Reading a minibinder interface on an SMI1/KNR4 family protein

A phenylalanine stood out on the strands of the target, an SMI1/KNR4 family protein, with both contacting helices of the starting minibinder reaching its ring. All structures and outcomes here came from prediction, with nothing measured at the bench.

Target sequence: MSKINELWNKEKLPTKDGIYFANGESFSFLAEFYPYVFIKKGESFNLVDFLNKNPDCITTIDIFQKIKIQMGGTCLLGEGSHGSEGFIAYISSDEKLNWVIYFEESNPFINAIELPDKFLEVESSANYRIILDLKNPINIVSIKGIEM

Starting binder: VEELEELVEEGEEILEELEEELEDEGADPEEIFELMIELQDNLMEAKALYKEEIRENPDDPELQELGDQIKEIEYKGQVVAFSFEEIFIRRSR

Predicted starting complex, target first:
């Protein structure tokens, strides 16, 4: 069982912006949420090494929405224990985690709409939306302009 | 200034291609999504360079104009993102 699965089963996530795959791969995100929203895939990293060096970088999650995906599986979305966090998780039809996305400063993700071709539009409580491709969830488009 | 001008021109070209693809009912949503990612990357690079150059020459009118152009490209990119959802509505009918 990968480290992310161990945490997920306890309703916990590491507090590093990124995407965590059930196979044990992890990629950081370079993300800004103020004054404008920008999310870019960063480098791969080892989650176990990260947590060994940062044992307190763990949050407890709260699930706000559970959305059944027409082509199979379920998306879960919500927040962490620190108020500004957000996560999006994809669970396969056999109830196993496929991946989870976490952001420290996104604010909670509170709603999502499935689009055709396995795209997902997700709304943050901070009044912006992102679109991700469930087939390749490392690519994320934001729908909120910059503040001057 | 010359490097920033090239980034802004590149951003405008990506935006034009996006707008054309959004009018094409046969366009592949994944290709449009990839162009949207390219626009976001271009805008990030342009903003970073703009901040550095305007810090060094805060009263340069060419830099101020380029800043306004970056802002306009970003606004139009938001319009494209809203239109992207409409493509799925038209195809799903």

That residue was the target's Phe119. Every replacement was made in the binder, and each variant was compared with the baseline, the best design up to then.

With Met36→Val and Phe84→Thr present, the binder's predicted hold loosened. Met36 had touched the target's Val141, and Phe84 its Ile131. The variant could not be placed reliably, perhaps because shorter side chains left those hydrophobic residues uncovered.

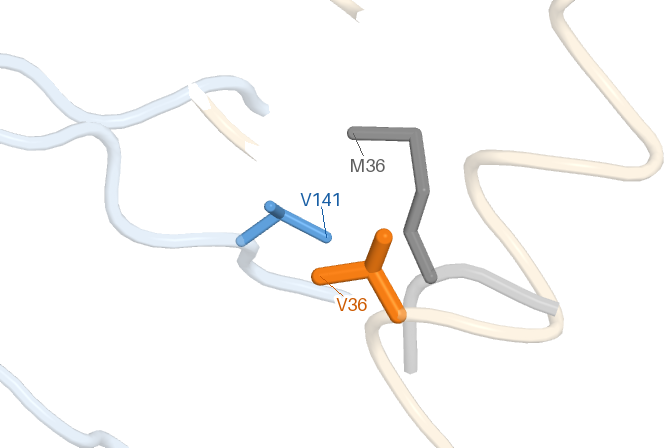
Met36→Val near the target's Val141, with the old side chain gray, the new one orange and target residues blue. In every panel, a dashed line is a polar contact in that particular model; the discussion ignores those that don't recur across predictions.

Introduced together, Ile37→His, Gln40→Asn and Glu85→Phe produced a predicted loss in binding. Ile37 had rested against the target's Asn139, Ile140 and Val141, Gln40 had hydrogen-bonded to its backbone, and Glu85 had lain near its Glu121. No dependable structure emerged to separate the effects.

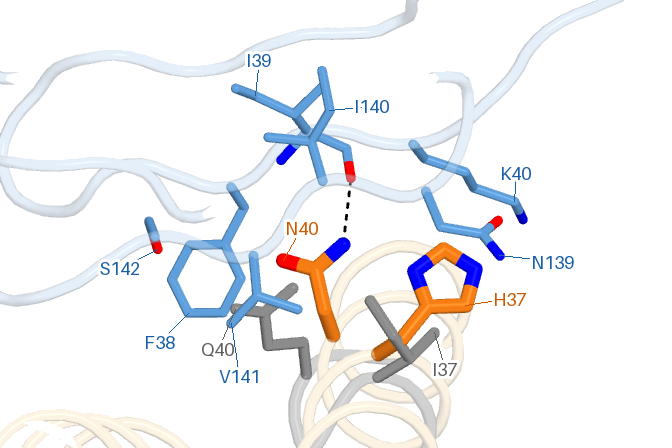
Gln40→Asn and Ile37→His by the target's Asn139 through Ser142.

Ile37→Val with Lys51→Asp gave a predicted affinity gain. The smaller Val37 kept only the target's Asn139, while position 51 had no lasting contact either way. The binder's Phe33 added the target's Asp133, so trimming its neighbor may have let the helix settle. Both replacements were carried forward.

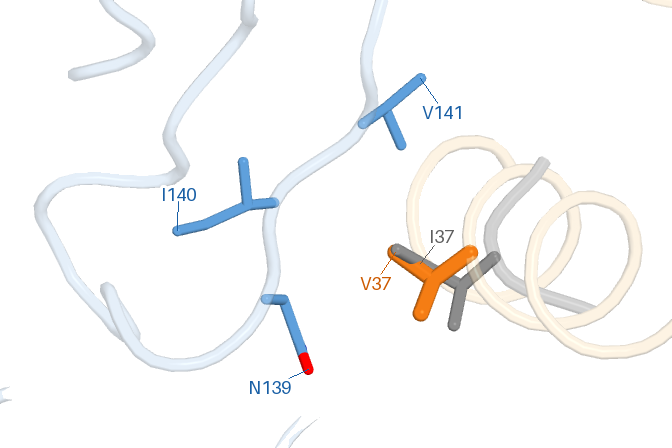
Ile37→Val beside the target's Asn139, Ile140 and Val141.

Versus the baseline, the Pro29→Leu and Gln78→Asn variant was predicted to be the weaker binder. Leu29 lost proline's faint contact with the target's Asp117 and Phe119. Asn78 kept a hydrogen bond to the target's Lys144 backbone but left Ile143, and the recent Phe33 contact disappeared.

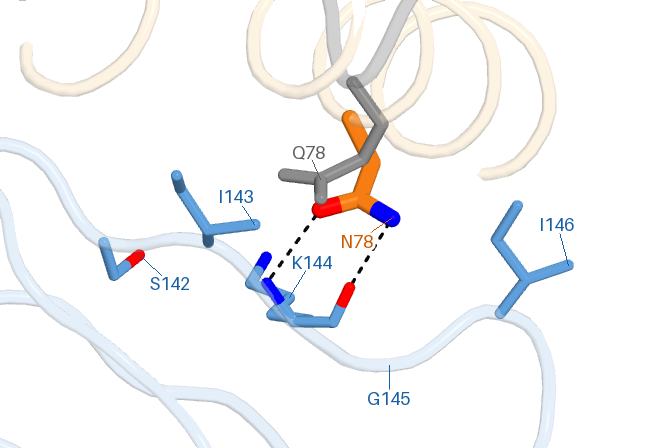
Gln78→Asn along the target's Ser142 through Ile146.

Once Met44→Val, Phe82→Met and Phe88→Leu were present, the modelled hold tightened. Val44 still met the target's Phe38 and Lys40, and Leu88 retained its Pro116 and Phe119. Met82 reached the target's Ile146, whereas the phenylalanine had only grazed the surface. Smaller or more flexible hydrophobic groups may have fitted more easily, and all three were kept.

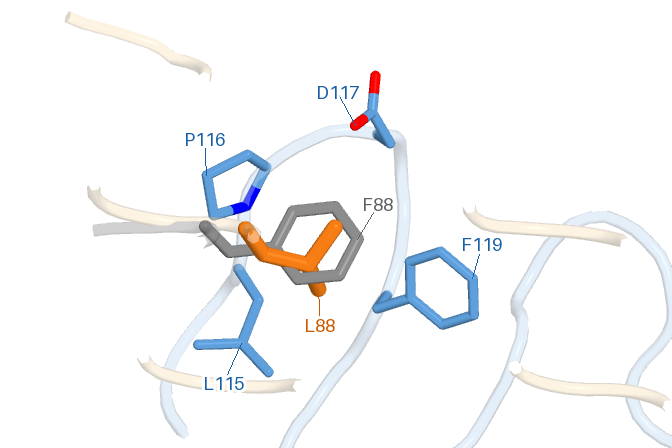
Phe88→Leu near the target's Pro116, Asp117 and Phe119.

Glu30→Asp, Phe33→Tyr and Phe84→Met produced a large loss in predicted binding. Glu30 had formed a salt bridge with the target's Lys135, both phenylalanines had touched its Phe119, and Phe33 also lay among Ile131, Ile140 and Val141. A hydroxyl might be costly in such nonpolar surroundings, but the placement was too uncertain to tell.

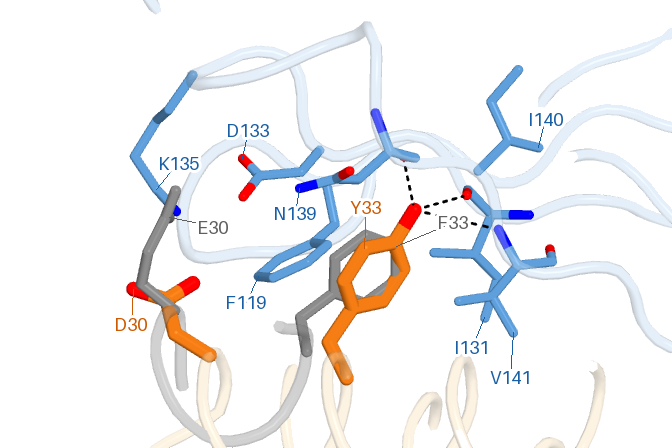
Phe33→Tyr and Glu30→Asp near the target's Phe119, Ile131, Lys135 and Val141.

For Pro29→Leu with Asp41→Asn, the prediction was affinity parity. Leu29 only brushed the target's Asp117, and Asn41 lay against the target's Lys40 as the aspartate had, suggesting that this charge contributed little. The baseline stood.

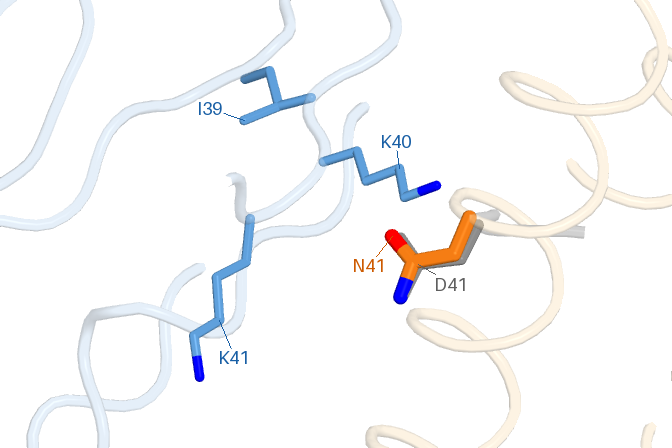
Asp41→Asn beside the target's Lys40.

Against that baseline, the Asp41→Gly and Glu45→Asp variant was predicted to bind more strongly. Gly41 nearly gave up the target's Lys40, but Asp45 formed a salt bridge with it, where glutamate had scarcely reached. Removing one side chain may have let the lysine pair with the other. Both replacements stayed.

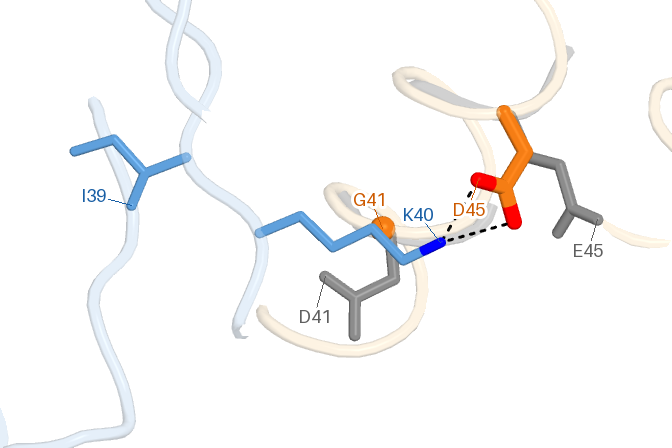
Asp41→Gly and Glu45→Asp by the target's Ile39 and Lys40.

With Pro29→Leu and Arg91→Ala in place, the computed hold tightened. Leu29 skimmed the target's Asp117 and Phe119 as proline had, and Ala91 lightly touched its Pro116, where arginine had no steady partner. Elsewhere, the binder's Gln78 gained a hydrogen bond to the target's Gly145 backbone, and Phe84 regained the target's Ile131, while Gln40 lost some backbone bonds. The edited positions themselves explained little, but both replacements joined the baseline.

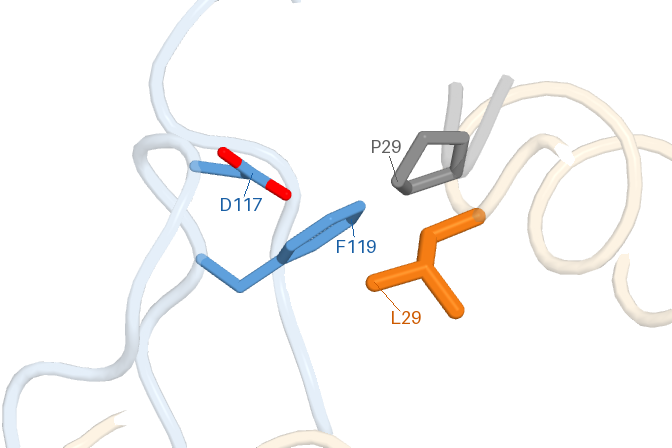
Pro29→Leu near the target's Asp117 and Phe119.

Introducing Glu23→Lys and Gln78→Asn produced no net change in predicted binding. Position 23 remained off the interface. Gln78 had hydrogen-bonded to the target's backbone at Ser142, Lys144 and Gly145; the shorter Asn78 kept only the Lys144 bond but leaned against the target's Tyr36, perhaps compensating. Neither was adopted.

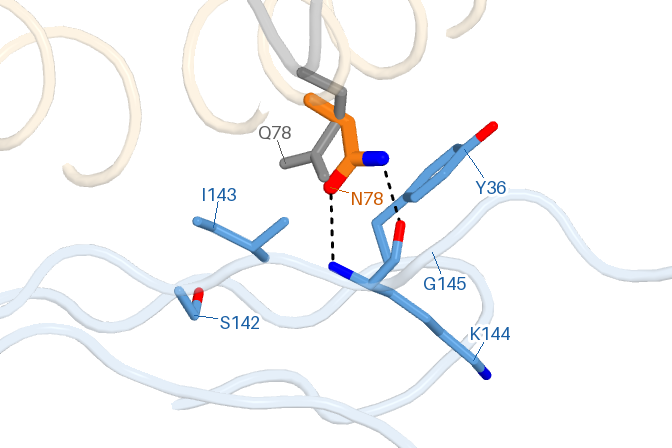
Gln78→Asn among the target's Tyr36, Ser142, Lys144 and Gly145.

Glu30→Met with Gln40→Glu came out at parity in predicted affinity. Met30 exchanged a like-charge approach to the target's Asp133 for contact with its Phe119. Glu40, equal to glutamine in length, preserved the hydrogen bonds to the target's Ser142 and traded Val141 for Phe38. The baseline was unchanged.

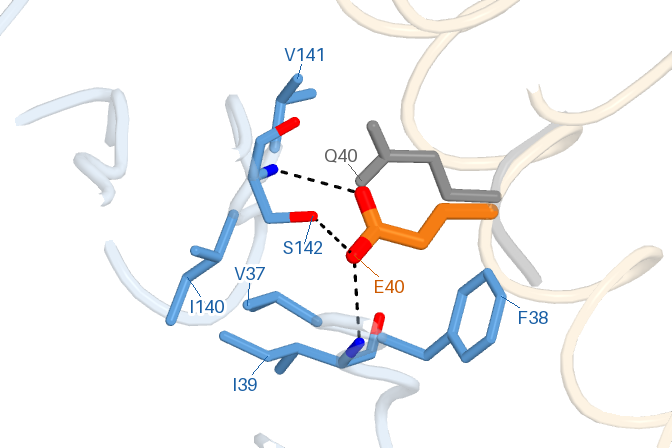
Gln40→Glu near the target's Phe38, Ile39, Val141 and Ser142.

Versus the baseline, the Met82→Phe and Glu85→Gln variant was predicted to be a far weaker binder. Phe82 lost methionine's contact with the target's Gly145. Glu85 had by now formed a salt bridge with the target's Arg129, which neutral Gln85 gave up while hydrogen-bonding to its Glu121. The binder's Gln78 also lost its backbone bonds, suggesting disruption along the helix.

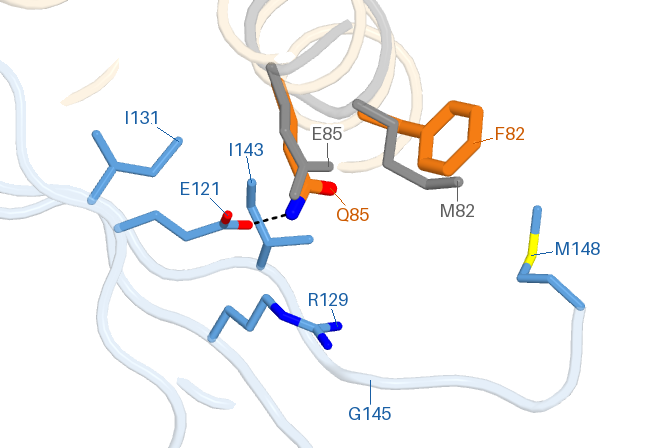
Glu85→Gln and Met82→Phe near the target's Glu121, Arg129, Ile143 and Gly145.

Given Phe33→Met, Asp45→Lys and Glu85→Lys, the predicted hold loosened greatly. Met33 missed the target's Leu132, Asp133 and Ile140, which the ring had covered. Lys45 abandoned the target's Lys40, as expected of like charges. Lys85 paired with the target's Glu121 instead of Arg129, and the whole binder shifted.

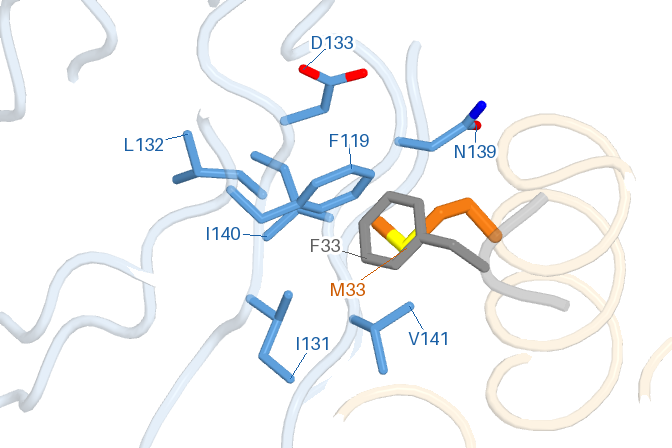
Phe33→Met among the target's Phe119, Ile131, Leu132, Ile140 and Val141.

Val44→Leu and Glu85→Arg produced a loss in modelled binding. Leu44 kept the target's Phe38 and Lys40 and added its Leu30. Arg85 formed a salt bridge with the target's Glu121 but brought positive charge close to its Arg129, plausibly a poor exchange.

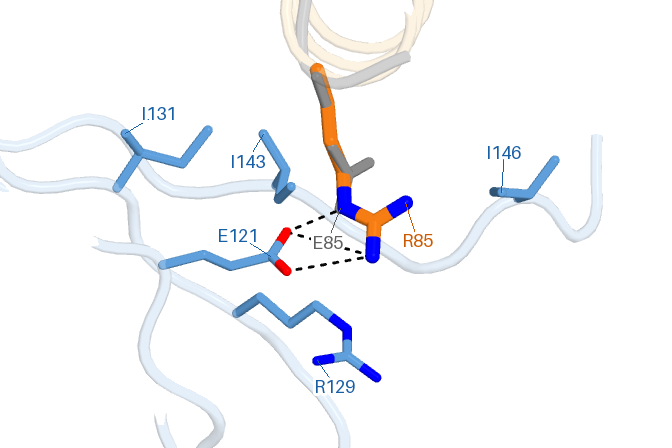
Glu85→Arg near the target's Glu121, Arg129 and Ile143.

Gln40→Leu with Glu85→Val led to a large predicted affinity loss. Leu40 still touched the target's Val141 but could not hydrogen-bond to its Ser142. Val85 met the target's Ile131 and left Arg129 behind. Nonpolar contact apparently could not make up for the missing polar partners.

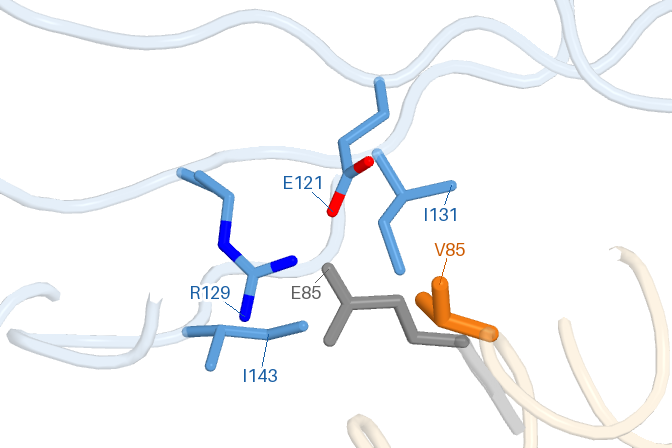
Glu85→Val by the target's Glu121, Arg129, Ile131 and Ile143.

Compared with the baseline, the Phe33→Ile and Gln78→His variant was predicted to bind far more weakly. Ile33 retained the target's Phe119, Asn139 and Val141 but no longer spanned Ile131 through Asp133 or Ile140. His78 rested on the target's Tyr36 and Lys144 without glutamine's backbone bonds. Either loss could have mattered.

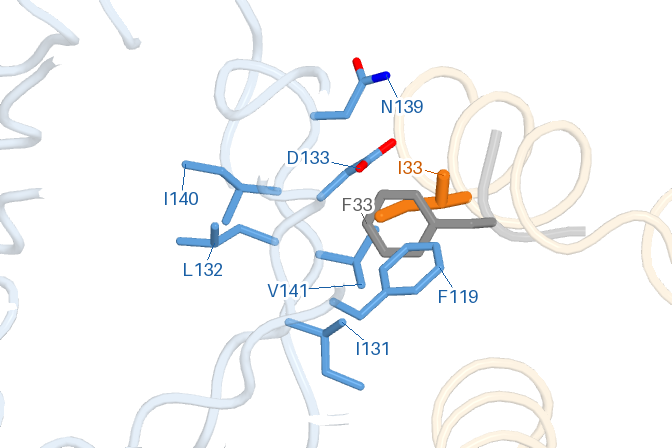
Phe33→Ile near the target's Phe119, Ile131, Asn139 and Val141.

When Phe33→Asn and Glu74→Gly were present, the computed hold loosened sharply. Small, polar Asn33 touched only the target's Phe119, leaving the rest of that largely hydrophobic patch. Gly74 lost glutamate's contacts with the target's Tyr36 and Phe38, and glycine may also have destabilized the helix.

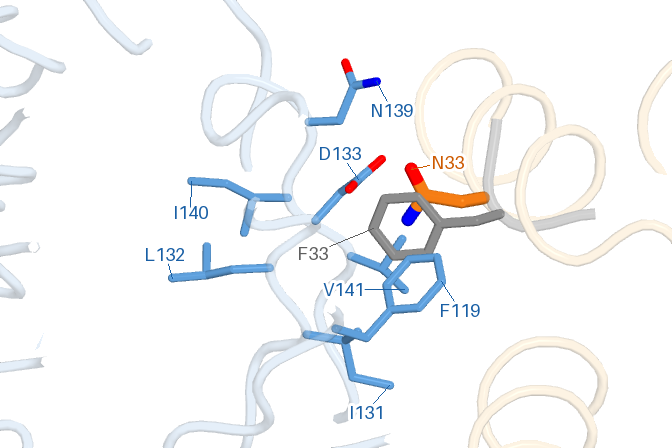
Phe33→Asn near the target's Phe119, Ile131, Ile140 and Val141.

Introduced into the baseline, Val79→Ala and Glu85→Lys produced a large predicted loss in binding. Ala79 gave up only a glancing contact with the target's Ile146. Lys85 paired with the target's Glu121 but sat near its like-charged Arg129, making the charge reversal the likelier cause.

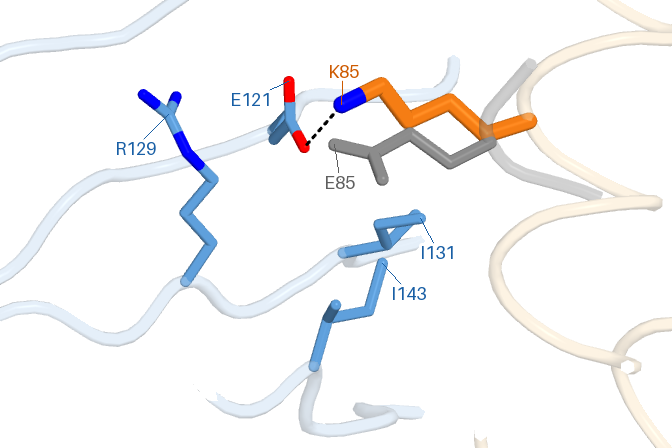
Glu85→Lys near the target's Glu121 and Arg129.

The best design carried Pro29→Leu, Ile37→Val, Asp41→Gly, Met44→Val, Glu45→Asp, Lys51→Asp, Phe82→Met, Phe88→Leu and Arg91→Ala. It was predicted to bind far better than the start, with a confidently modelled interface.

Final binder: VEELEELVEEGEEILEELEEELEDEGADLEEIFELMVELQGNLVDAKALYDEEIRENPDDPELQELGDQIKEIEYKGQVVAMSFEEILIRASR

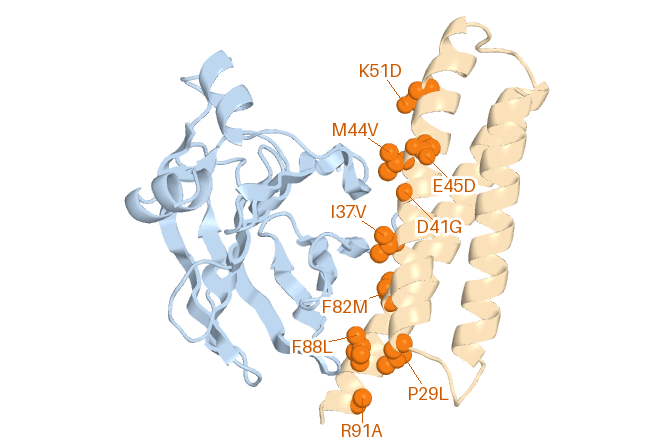
The final complex, with the target pale blue, the binder pale orange and side chains differing from the start as orange spheres.

The predictions favored phenylalanine at binder position 33, spread across the target's Phe119, Ile131, Leu132, Ile140 and Val141, and glutamate at 85, paired with the target's Arg129 despite nearby Glu121. Every variant altering either fared worse, although none changed it alone. They also favored a long polar side chain at binder position 40 for the target's Ser142, an amide at 78 for the backbone around its Lys144, and aspartate at 45, alongside glycine at 41, for its Lys40.

Around these anchors, the favored binder kept hydrophobic Met36 and Phe84, with more modest nonpolar side chains than at the start at 37, 44, 82 and 88. On the same predicted evidence, the things to avoid were a smaller or more polar residue at 33, a neutral or positive one at 85, and losing the hydrogen bonds made by 40 and 78.